Researcher: The target is a DNA transformation protein from Amaricoccus, or possibly one domain of it: MLGGMAKARPEILDYYAELFEPLGVVEARRLFGGWQLLLDGRGFAFVISDVLYFRTDPPLRSELEGEGSRPFAYSRKDGREISTKLMSAPEADVDDPDALRAWAVRALAVG

The starting binder is a nanobody, numbered sequentially along its chain: EVQLVESGGGVVQPGGSLRLSCVASRIILDSSGYAWYRQTPGNQRDWLATIVRGDVTGYADSVKGRFTVSRDNAKNTVYLQMNSLRPEDTALYYCRDLRTGYWGQGTLVTVSS

Co-folded model of the target and the binder:
Amino acid sequence: MLGGMAKARPEILDYYAELFEPLGVVEARRLFGGWQLLLDGRGFAFVISDVLYFRTDPPLRSELEGEGSRPFAYSRKDGREISTKLMSAPEADVDDPDALRAWAVRALAVG
Amino acid sequence: EVQLVESGGGVVQPGGSLRLSCVASRIILDSSGYAWYRQTPGNQRDWLATIVRGDVTGYADSVKGRFTVSRDNAKNTVYLQMNSLRPEDTALYYCRDLRTGYWGQGTLVTVSS
């Protein structure tokens, strides 16, 4: 809580912090319209509008696409849609902590 | 300054084994995750294996079942045990501290048929 000046962080962040804690020290940092998740100081994921997205490189992106994951995308002021390297957690895995941790381990190696 | 020093590379016949070591120079990184990568000339570094807190590990499909990452925190050392080596495993092998992003200098593994 930053001096009581910021919006209350979503309760879902506490859920993910506990879920990922076996992998390391979990931190959440406000970033633009969402929250970056870090393990031992290394960013690996974001929570945007209560959706968990993993940071990806091309191999991991392709694997997540094969599981039905979708990129986080936004519209630029010139009207173009920008598709990011953030890929949503697969719907089949959202309630599976072991699956989410496996994806997180993959995301930690991106970069 | 953090330094990572890989060792244990060498020449081995197909089907052989090698154990690579990566020694970290500073103890303050013992809570960090570590990963192994390899690189062949003209190509990007390929991720192979990661080890994080609680010795939770992950592996690339190409090495699952053949390679094992482990660590000894008392020695500030991360290991990559490589079994059933194939000629296509020939590469320069790097360890990386995931917290800092620092790379080691690499250790060469040659699997000659």

Where does it sit?

Modeller: All structures and binding effects here are predictions from modelled interfaces, not measurements. The site spans the target's Glu21 to Val25, Leu39 to Arg42, and a helix carrying Val105, Arg106, Leu108 and Ala109. The binder's CDR2 covers Leu23 and Val105, its framework Tyr37 and Trp47 meet the helix, and CDR3 lies by Arg42.

Researcher: The binder's Arg99, in CDR3, grazes the target's Asp40. Does R99N make it a weaker binder?

Modeller: Yes, it is predicted to be much weaker. The candidate has no reliable pose, so its contacts are unknown. A long, positive side chain may matter beside acidic Asp40, though so light a contact hardly explains the loss.

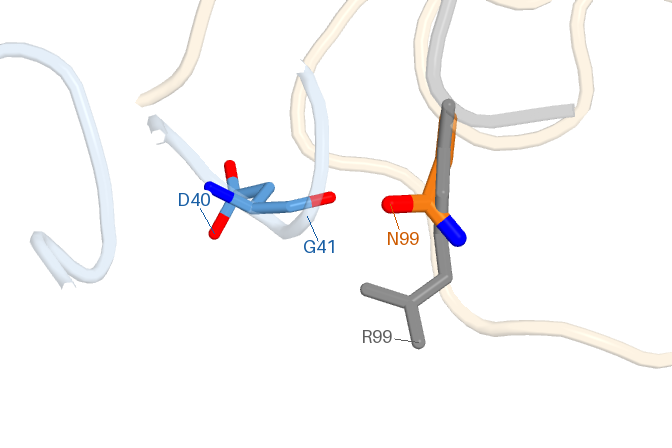
R99N overlaid on the earlier pose near the target's Asp40 and Gly41, with the old side chain gray, the new one orange and target residues blue. Each close-up shows one of several predicted models, with close polar atoms joined by dashes; the text follows the consensus of the predictions, so the two can differ.

Researcher: Gly33, in CDR1, has no steady contact. Does G33I make the binder stickier?

Modeller: Yes, far stickier in the prediction, and this becomes the incumbent. Ile33 lightly touches the target's Leu39, Asp40, Arg42 and Leu108, probably filling space that glycine leaves empty by the two leucines. The binder's Asp61 also comes near the target's like-charged Glu63.

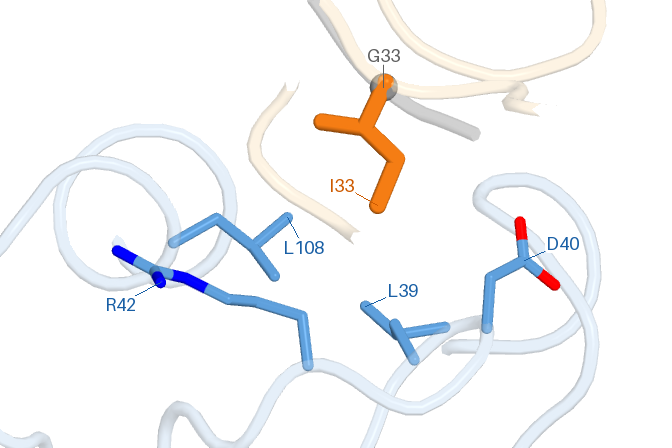
G33I with the target's Leu39, Asp40, Arg42 and Leu108.

Researcher: Arg96, in CDR3, hydrogen-bonds to the backbone of the target's Gly111, close to the like-charged Arg42. Does R96K improve affinity?

Modeller: No, predicted affinity drops. Lysine keeps both the bond and the charged neighbour, so the contacts don't explain it. Arginine's broader, flat tip may offer better bonding geometry.

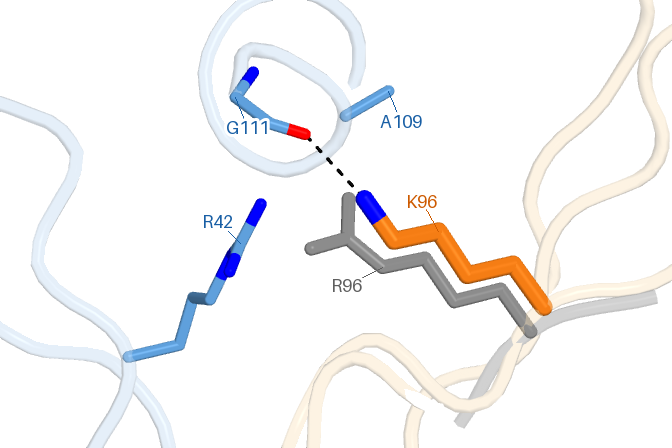
R96K with the target's Arg42, Ala109 and Gly111.

Researcher: Gly54, in CDR2, has no lasting contact. Does G54R compromise binding relative to the incumbent?

Modeller: No, it's a predicted improvement, and it joins Ile33 in the incumbent. Arg54 forms a salt bridge with the target's Glu21 and hydrogen-bonds to its backbone. Reach and a complementary charge likely give this loop a new anchor.

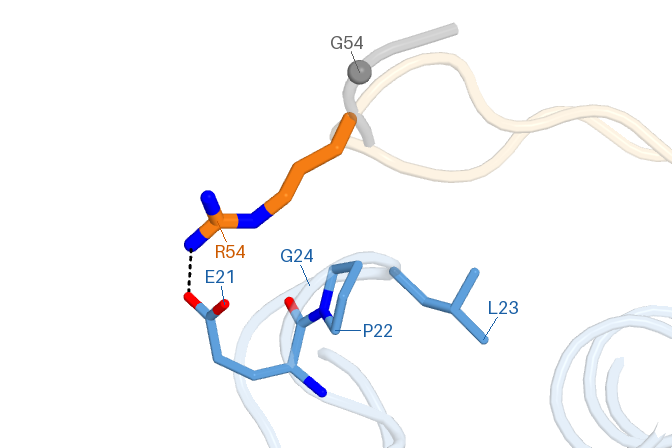
G54R with the target's Glu21, Pro22, Leu23 and Gly24.

Researcher: Next door, Arg53 now rests against the target's Gly24 and forms a salt bridge with Asp40. Suppose R53M is introduced. What happens to binding?

Modeller: It is expected to weaken. Met53 lies against Asp40, but the salt bridge and the Gly24 contact are gone. This flexible, neutral chain apparently offers too little in exchange.

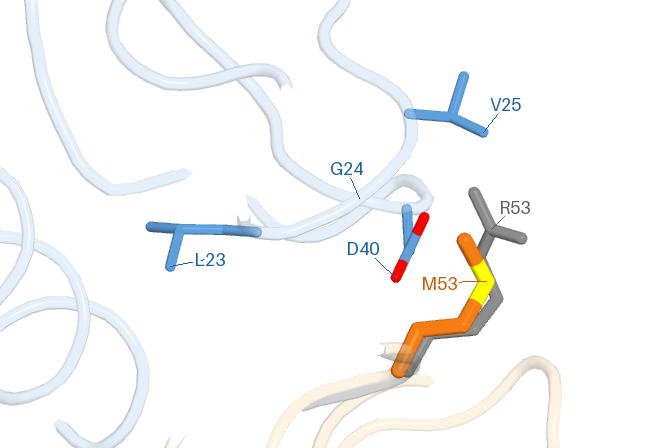
R53M with the target's Leu23, Gly24, Val25 and Asp40.

Researcher: Asp30, in CDR1, makes no consistent contact. Would swapping the incumbent for the D30E candidate improve our hit?

Modeller: No, it's predicted to be a lateral change, so Asp30 stays. Glutamate keeps the charge, and its extra carbon finds no steady partner either.

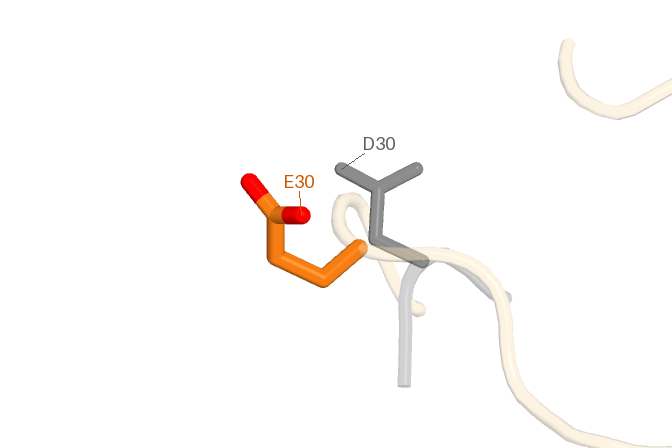
D30E, with no target residue close enough to draw.

Researcher: Our Ile33 now nestles against the target's Leu39 and Leu108. Does I33F weaken the binder?

Modeller: Yes, the predicted loss is large. Phe33 touches both leucines and Asp40, but the binder's Leu98 loses its contact with Leu108. The ring probably crowds a space that the two binder residues share.

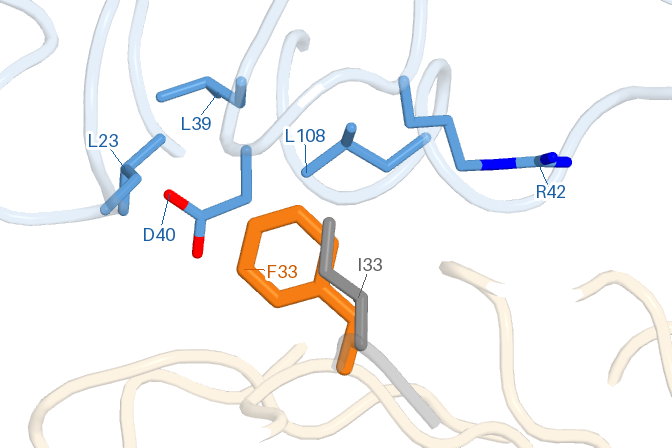
I33F with the target's Leu23, Leu39, Asp40, Arg42 and Leu108.

Researcher: That Leu98, in CDR3, makes a backbone hydrogen bond with the target's Arg42 and packs against Arg42, Leu108 and Ala109. Is the L98I candidate stickier?

Modeller: No, it is modelled as less sticky. Ile98 keeps everything except Leu108. Isoleucine branches closer to the backbone, which may leave too little bulk at the tip to meet that residue.

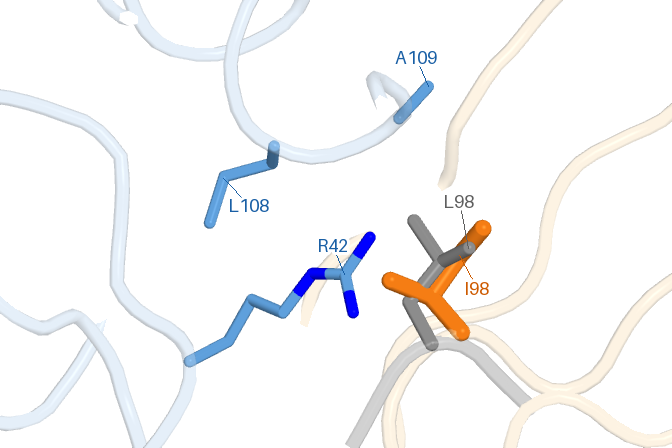
L98I with the target's Arg42, Leu108 and Ala109.

Researcher: Our Arg54 holds the target's Glu21 by both side chain and backbone. Does R54E improve affinity?

Modeller: No, predicted affinity drops sharply. Glu54 has no stable contact with the target. Both links are lost, and the reversed charge is probably repelled by Glu21.

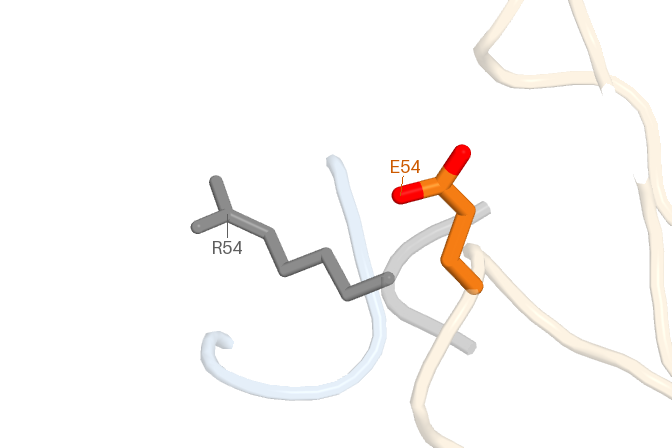
R54E, with the old binder laid onto the new pose and no target residue close enough to draw.

Researcher: Ser31, in CDR1, just brushes the target's Asp40. Does S31K compromise binding?

Modeller: No, it matches the incumbent in the prediction, and Ser31 stays. Lys31 also only brushes Asp40, with no salt bridge. An opposite charge nearby seems to add little unless it is placed to pair up.

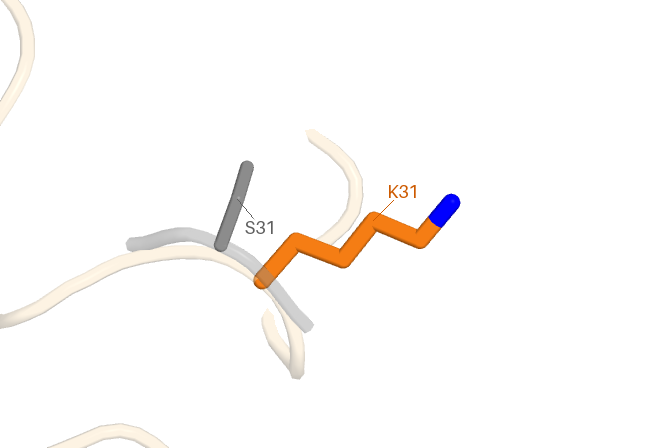
S31K, with no target residue close enough to draw.

Researcher: Thr57, in CDR2, is in faint contact with the target's Val105. Suppose we introduce T57I. What happens?

Modeller: Binding is predicted to weaken greatly, and no dependable pose emerges. The faint contact doesn't account for that. Threonine's hydroxyl or smaller size may help the loop keep its shape, but that is conjecture.

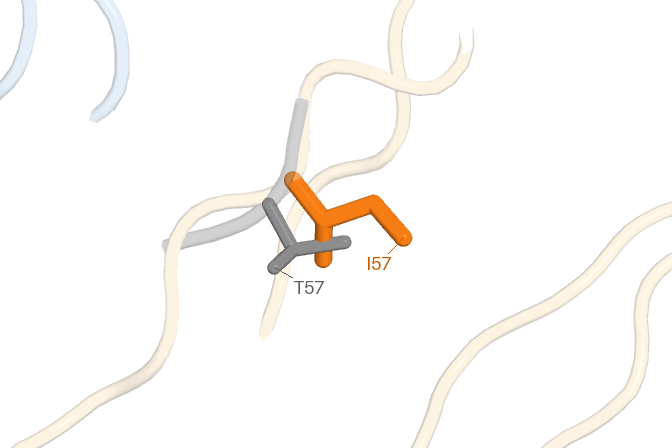
T57I, with no target residue close enough to draw.

Researcher: Back to Leu98, set against the target's Arg42, Leu108 and Ala109. Would trading the incumbent for L98M improve our hit?

Modeller: No, it's a predicted setback. Met98 keeps the backbone bond and touches Arg42 and Ala109, but misses Leu108 just as isoleucine does. Since methionine is long enough, leucine's forked shape seems to be what counts.

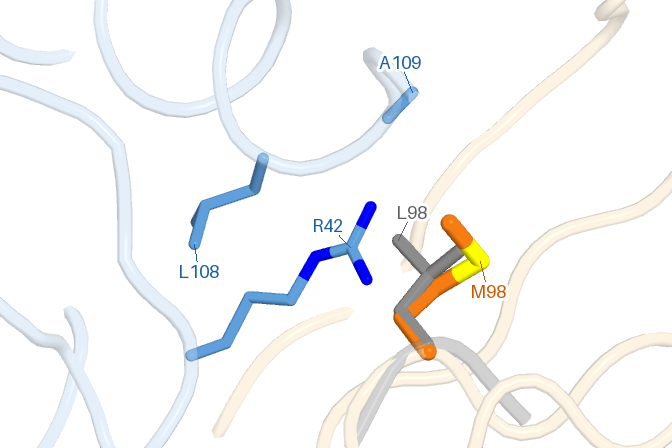
L98M with the target's Arg42, Leu108 and Ala109.

Researcher: Ser31 skims the target's Asp40, while Arg53 bridges to it and touches Gly24. Does S31N+R53V make a weaker binder?

Modeller: Not weaker; it is predicted to be stronger, and both mutations enter the incumbent. Asn31 has no steady contact, and Val53 packs against Asp40, so the salt bridge is dispensable here. Compact valine might support the loop better than methionine does, but the contacts don't explain the gain, and neither mutation can be credited alone.

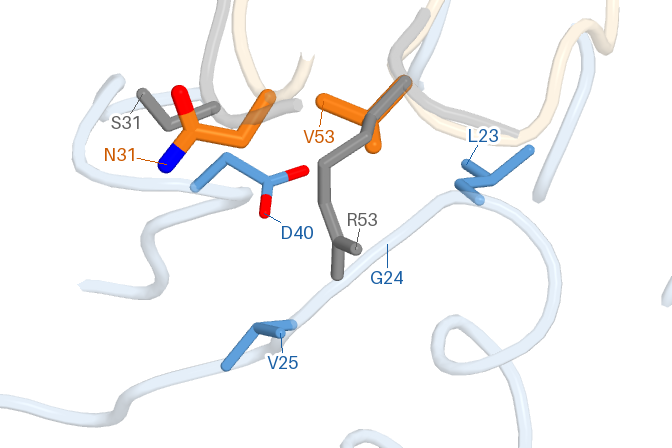
S31N+R53V with the target's Leu23, Gly24, Val25 and Asp40.

Researcher: In CDR2, Val53 leans on the target's Asp40 and Val56 on Leu23. Does V53N+V56F make the binder stickier?

Modeller: No, far less sticky by prediction. Asn53 hydrogen-bonds to the backbone of Leu23, and Phe56 touches the target's Pro22, Leu23 and Arg101. But the binder's Val52 trades Leu39 for Val105, and Arg54 loses both Pro22 and its bond to the Glu21 backbone. The loop seems to shift at the expense of its anchors, and either mutation could be responsible.

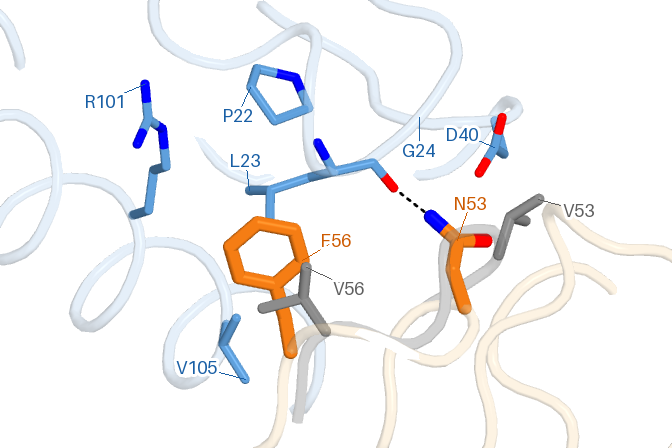
V53N+V56F with the target's Pro22, Leu23, Gly24, Asp40, Arg101 and Val105.

Researcher: Our Arg96 still bonds to the target's Gly111 while sitting near positive Arg42. Does R96L improve affinity?

Modeller: No, computed affinity falls steeply. Leu96 makes no steady contact. The binder's Arg99 gains packing against Asp40, but Ile33 loses Leu39 and Leu108, and Val52 loses Leu39. Arginine seems to hold the wider interface in position, which outweighs any repulsion, and lysine's result suggests that charge alone is not enough.

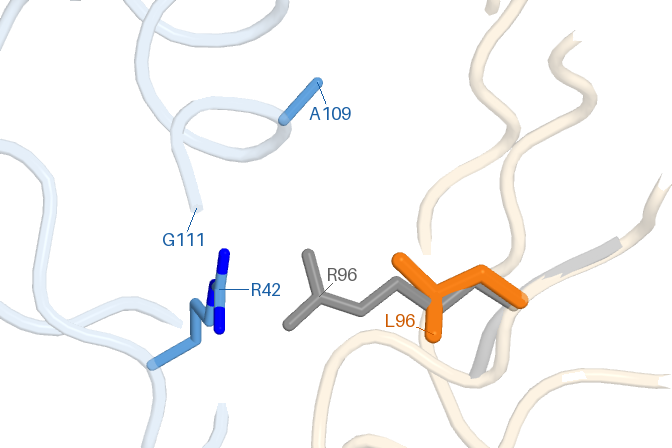
R96L with the target's Arg42, Ala109 and Gly111.

Researcher: Our Arg54 has both its links to the target's Glu21 and also lies along Pro22, Leu23 and Gly24. Does R54Q compromise binding?

Modeller: Yes, severely in the prediction, and the candidate has no trustworthy pose. Glutamine is shorter and cannot form a salt bridge. With the glutamate result, this suggests that the position needs arginine's charge, perhaps with its reach, and that polarity is no substitute.

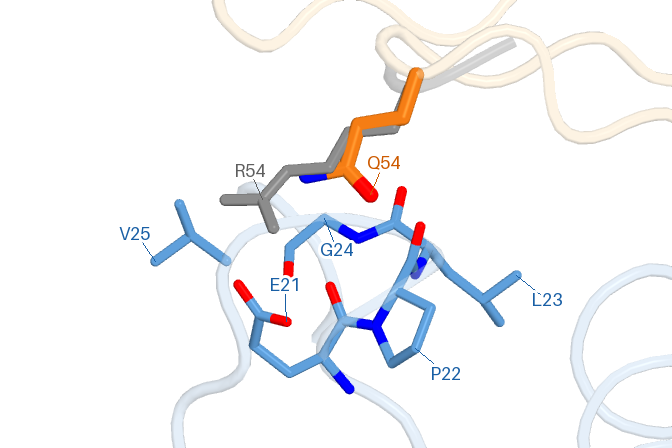
R54Q overlaid on the earlier pose, with the target's Glu21, Pro22, Leu23, Gly24 and Val25.

Researcher: Which design comes out best overall?

Modeller: The one carrying S31N+G33I+R53V+G54R. It is predicted to bind far better than the start, with a confidently modelled interface: EVQLVESGGGVVQPGGSLRLSCVASRIILDNSIYAWYRQTPGNQRDWLATIVVRDVTGYADSVKGRFTVSRDNAKNTVYLQMNSLRPEDTALYYCRDLRTGYWGQGTLVTVSS

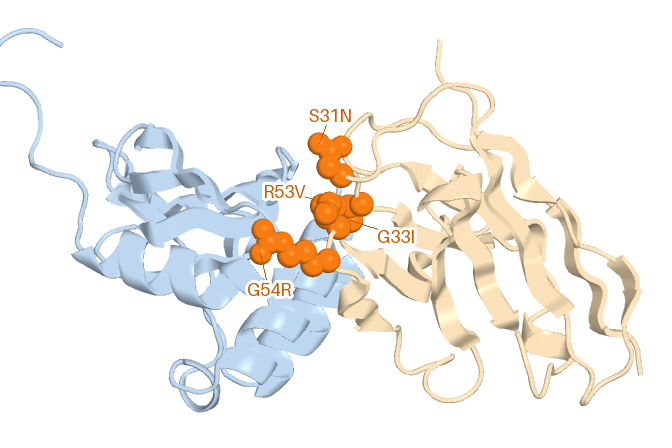
The whole final complex, with the target pale blue, the binder pale orange and the side chains that differ from the start as orange spheres.

Researcher: What does this target want from a binder?

Modeller: The predictions favor closely fitted aliphatic side chains between polar anchors. The binder's Ile33 covers the target's Leu39 and Leu108, and Leu98 covers Arg42, Leu108 and Ala109. The anchors are three arginines: Arg54 at the target's Glu21, Arg96 at the Gly111 backbone and Arg99 at the Asp40 backbone.

Around them, the binder's Tyr37 and Trp47 meet Ala109, Thr50 meets Val105, and Val52 and Val56 meet Leu23, though none of these is varied alone. Val53 is favored in combination with Asn31, and Thr57 is best kept. The single changes at 30 and 31 make little predicted difference.

The predictions argue against an aromatic ring at 33, isoleucine or methionine at 98, methionine at 53, and Asn53 paired with Phe56. They also disfavor every tested replacement of the three anchoring arginines, even lysine at 96. Here, new contacts tend not to pay when they displace those a neighbour already makes.